# Designing a minibinder for an EthD family reductase

The target is an EthD family reductase from Chloroflexota.

Target sequence: MKQEFGNALMVVFMEPESGTEREFNEWYNEHHVPERVSVPGILSARRYELADGEGALKYLAIYELENEEVLHSEDYLKNVEESTPMNFPRPKVQRLVYRQSFPESGAYEDKS

Starting binder: KEEFLRELDEISRELDSDPELRDPERALERIEEIYERIPESMVKEWEYLKKKYAALREEEKELLKKGASREELVEIAKRKVRLIISMLEPY

All structures here are modeled, so read every effect on binding as a prediction, not a measurement.

## The binder's fourth helix and tail

Q: Binder D9 and E89 both form salt bridges with target R90. What is the predicted binding consequence of D9→E + E89→K?

A: Decline, and a steep one. The candidate has no reliable pose. Lysine probably repels the target arginine, though the mutations are not separated.

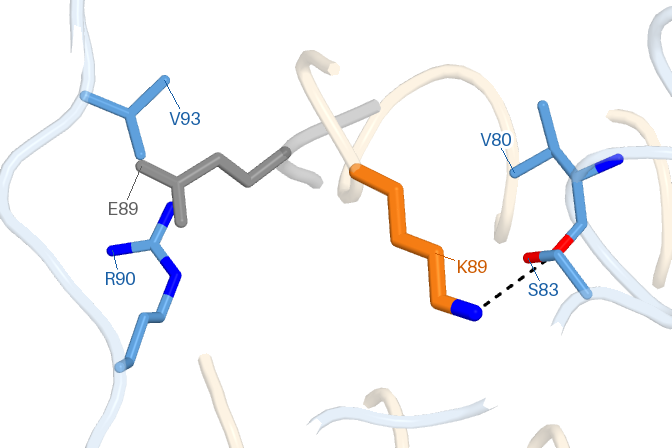
E89→K near target R90 and V93, with the old side chain gray, the new one orange and target residues blue. These views use one predicted model apiece and draw its polar contacts as dashes; only those that persist from model to model count as bonds in the text.

Q: Binder R82 hydrogen-bonds to the backbone of target E81 and S83, M87 touches target V80, and Y91 nestles against target M14, W27, H32 and M86. Is R82→Y + M87→Y + Y91→I deleterious?

A: Yes, it is predicted to be. The model cannot place this binder with certainty, so the cause stays open.

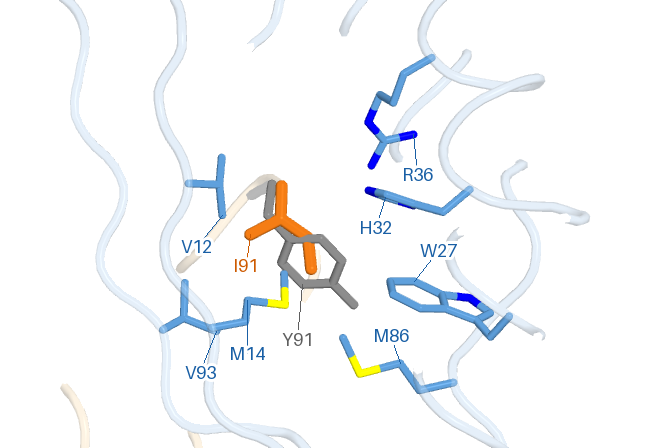
Y91→I among target M14, W27, H32 and M86.

Q: Beside binder R82 and its backbone bonds, L83 leans on target E81. Would R82→V + L83→V hurt binding?

A: Yes, it is expected to hurt badly, with no dependable pose. Valine's side chain cannot hydrogen-bond and favors helices less, which may explain the loss.

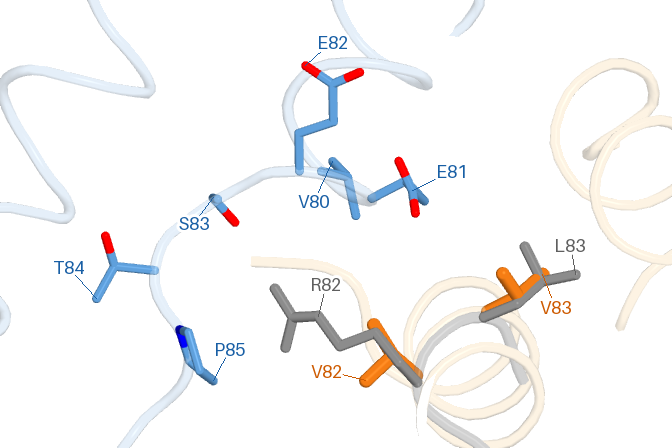
R82→V + L83→V beside target E81, S83 and P85.

Q: Binder S86 rests on target V80, while R82 grips the target backbone and Y91 sits in its pocket. What verdict describes R82→M + S86→K + Y91→A?

A: Decline, predicted to be large. No trustworthy pose emerges, but giving up arginine's hydrogen bonds and tyrosine's bulk together is plausibly costly.

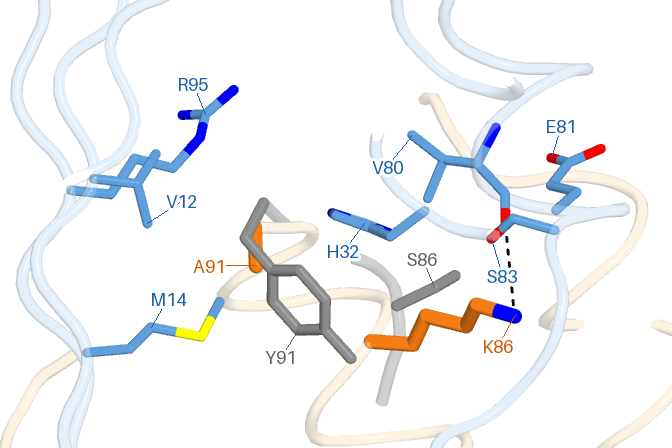
Y91→A + S86→K with target M14, H32 and V80.

## The binder's loop and terminal residue

Q: Binder E45 hydrogen-bonds to target H72 and touches L77; Y91 lies against target M14, W27, H32 and M86. Is E45→D + Y91→L deleterious?

A: No, it is predicted to be advantageous, and becomes the incumbent. D45 keeps the same partners. L91 meets target M14 and V93, retaining a backbone bond to R36. Leucine may suit this largely nonpolar pocket, though either mutation could be responsible.

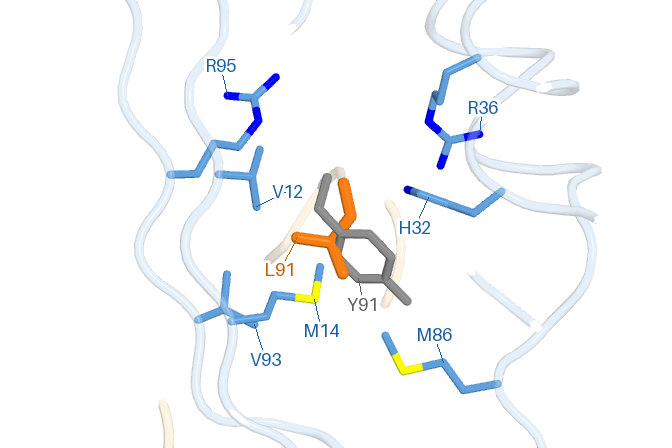
Y91→L near target M14, R36 and V93.

Q: Binder K44 touches target H72, R82 bonds to the target backbone, and L91 contacts target M14 and V93. Would K44→R + R82→A + L91→G weaken binding?

A: Yes, the model says so. R44 bonds to target Y76 but approaches the positive R36 and R95. A82 has no lasting contact, and G91 keeps only its backbone bond. Lost side-chain contacts are the likely cost.

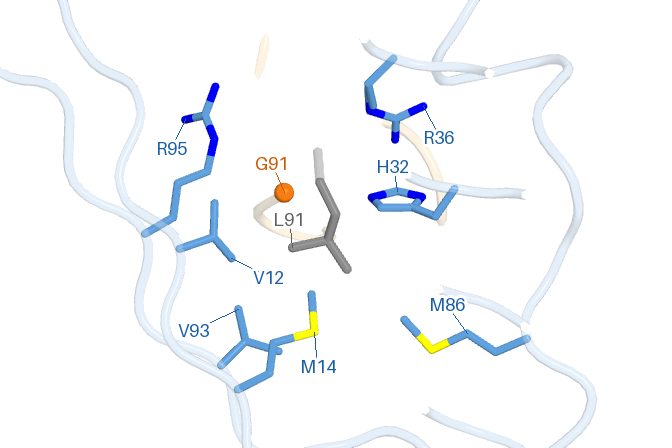
L91→G near target M14, R36 and V93.

Q: Binder K44 lies against target H72, and P90's backbone bonds to target R95. What is the predicted effect of K44→R + P90→D?

A: Negligible, so the incumbent stays. R44 again trades a bond to target Y76 against nearby positive charge. D90 settles on target V93 and R95, while binder D45 loses target H72. Gains and losses may cancel.

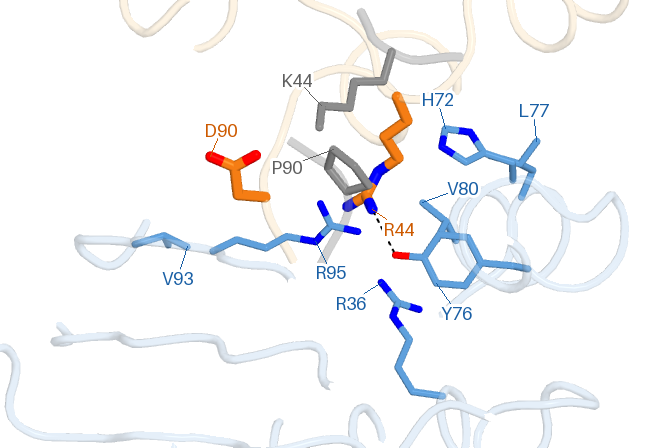
K44→R + P90→D with target R36, Y76, V93 and R95.

Q: Binder R82 bonds to target E81 and S83, M87 now touches target L77, and P90 bonds to target R95. Is R82→K + M87→Q + P90→Q deleterious?

A: Yes, in the prediction. Q90 adds target Y76, but K82 loses the E81 bond and Q87 only grazes L77. Lysine likely cannot reproduce arginine's spread of hydrogen bonds, and polar glutamine is a poor match for leucine.

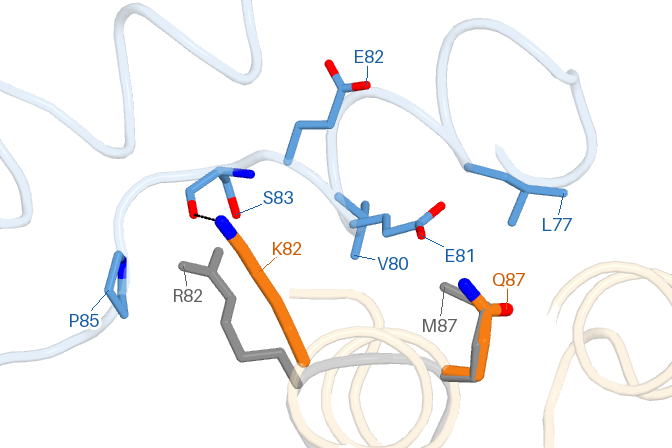
R82→K + M87→Q beside target L77, E81 and S83.

## Charged partners across the interface

Q: Binder D45 bonds to target H72, and E89 pairs with target R90. Would D45→W + E89→M hurt?

A: Yes, it is predicted to. W45 spreads over target L71, H72, Y76 and L77, yet M89 touches R90 without a salt bridge. The added surface may not repay the lost charge pair.

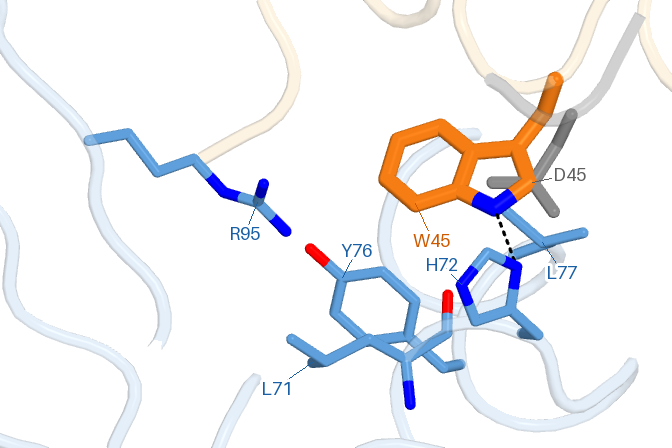
D45→W against target L71, H72, Y76 and L77.

Q: Binder K51 forms a salt bridge with target E74, and M87 contacts target L77. What word sums up K51→E + M87→Q?

A: Decline, computed to be severe. E51 makes no stable contact, Q87 hardly reaches L77, and binder D45 lets go of target H72. Facing the acidic E74 with another acid probably turns attraction into repulsion.

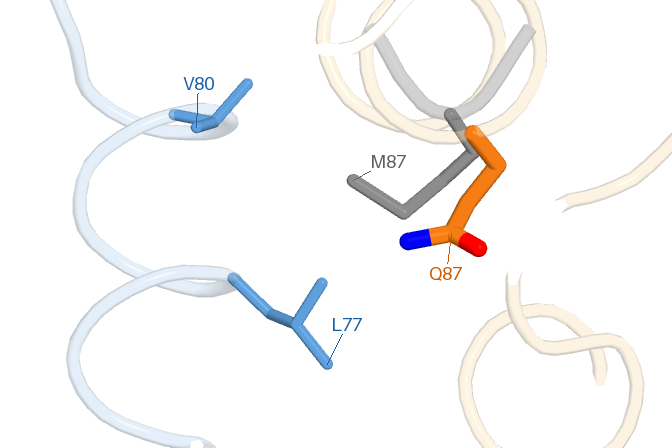
M87→Q near target L77 and V80.

Q: Binder K51 pairs with target E74, E89 with target R90, and P90 bonds to target R95. Is K51→R + E89→D + P90→D deleterious?

A: No, it is predicted to help, and this candidate is the new incumbent. Both salt bridges survive, D90 lies on target V93 and R95, and binder L91 gains target W27 and M86. That pocket gain also accompanied P90→D in the neutral candidate, so it may not explain the improvement by itself.

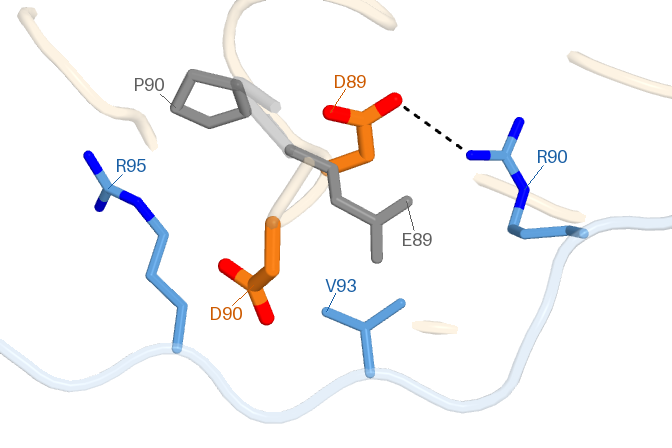
P90→D + E89→D with target R90, V93 and R95, the old binder overlaid on the new pose.

Q: Binder D9 pairs with target R90, Y48 covers target E74 and L77 and bonds to E81, and D90 touches target V93 and R95. Would D9→Q + Y48→D + D90→P hurt?

A: Yes, the expected damage is heavy, and the pose is uncertain. Removing a salt-bridging charge and putting an acid near target glutamates could both contribute.

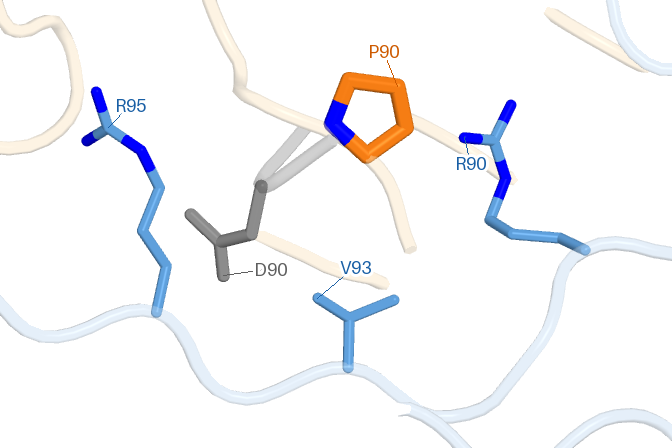
D90→P near target R90, V93 and R95, the candidate overlaid on the earlier design's pose.

Q: Binder K52 forms a salt bridge with target E81, while R79 has no persistent partner. What does K52→R + R79→K do to predicted binding?

A: Improvement, and it becomes the incumbent. R52 keeps the bridge and also presses against E81, whereas K79 stays uninvolved. Arginine's broad, flat tip is the likelier cause, though it is not tested alone.

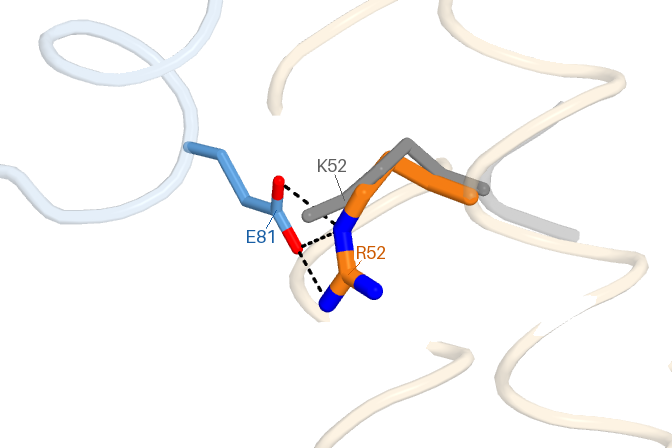
K52→R beside target E81.

## Target R90 and the neighboring pocket

Q: Binder D89 pairs with target R90, and L91 contacts target M14, W27 and M86. Is D89→Q + L91→V deleterious?

A: Yes, it is modeled as harmful. Q89 offers R90 a hydrogen bond without a charge, and the shorter V91 misses W27. Either could loosen the tail.

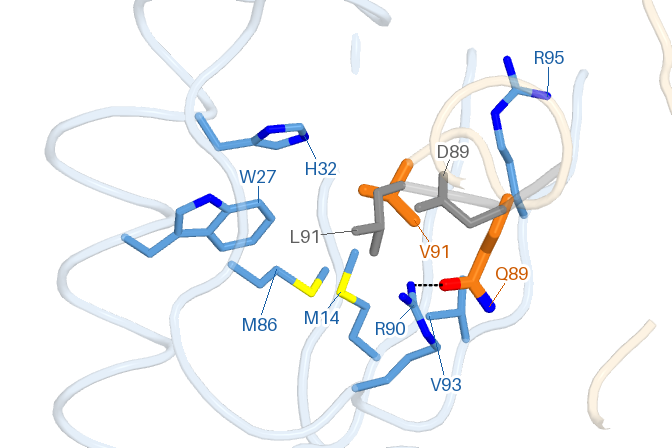
L91→V + D89→Q with target M14, W27, M86 and R90.

Q: Binder R51 and D89 form salt bridges with target E74 and R90, respectively. Would R51→Y + D89→Y hurt?

A: Yes, the predicted loss is large. Y51 merely brushes E74, while Y89 touches target M86, R90 and V93. Binder D90 gains a bridge to target R95, but that apparently cannot replace the original pairs.

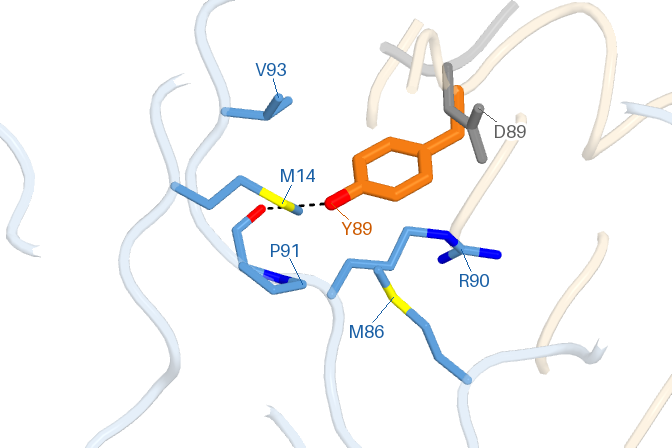
D89→Y among target M86, R90, P91 and V93.

Q: Binder S86 sits on target V80, and L91 meets target M14, W27 and M86. What verdict fits S86→D + L91→F?

A: Decline, predicted to be sharp. F91 reaches further, adding target V12, Y28, H32 and V93, but binder L5 and D9 lose target R90. The ring may shift the binder, or D86 may pay for placing a charge against the nonpolar V80.

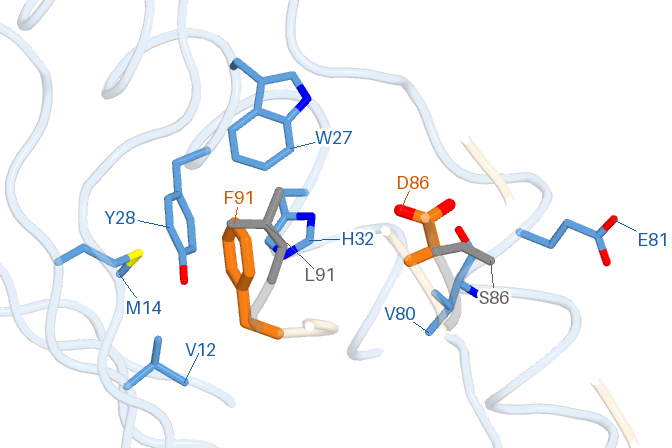
L91→F + S86→D with target V12, W27, Y28, H32 and V80.

## What this target asks of a binder

The best design carries E45→D + K51→R + K52→R + R79→K + E89→D + P90→D + Y91→L. It is predicted to bind far better than the start, with a confidently modeled interface.

Final binder: KEEFLRELDEISRELDSDPELRDPERALERIEEIYERIPESMVKDWEYLKRRYAALREEEKELLKKGASREELVEIAKKKVRLIISMLDDL

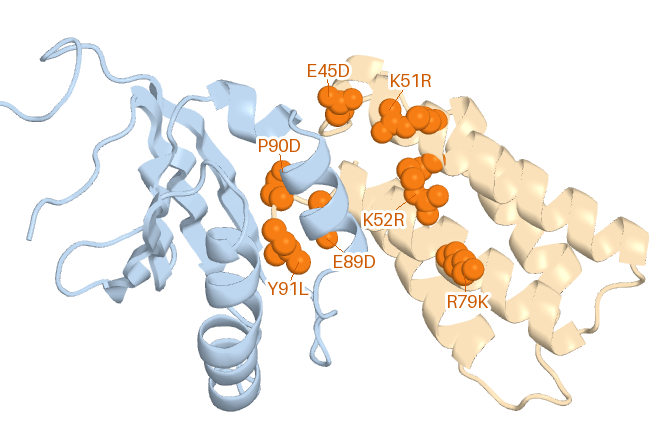
The final complex, with the target pale blue, the binder pale orange and side chains that differ from the start as orange spheres.

The predictions favor matched charges: binder acids at 9 and 89 facing target R90, and arginines at 51 and 52 facing target E74 and E81. They also favor keeping binder R82 against the backbone of target E81 to S83; every candidate replacing it fares worse, though always alongside other mutations.

Around the target's helix, the favored binder has D45 bonding to H72, Y48 and M87 covering L77, and a small, neutral S86 on V80. At the tail, it rests D90 on target V93 and R95 and fits a medium-sized hydrophobic side chain, L91, against target M14, W27 and M86.

The predictions argue against reversing or neutralizing the paired charges, trimming binder L91, or adding aromatic bulk at the expense of salt bridges. Because the mutations come in groups, these preferences remain inferences.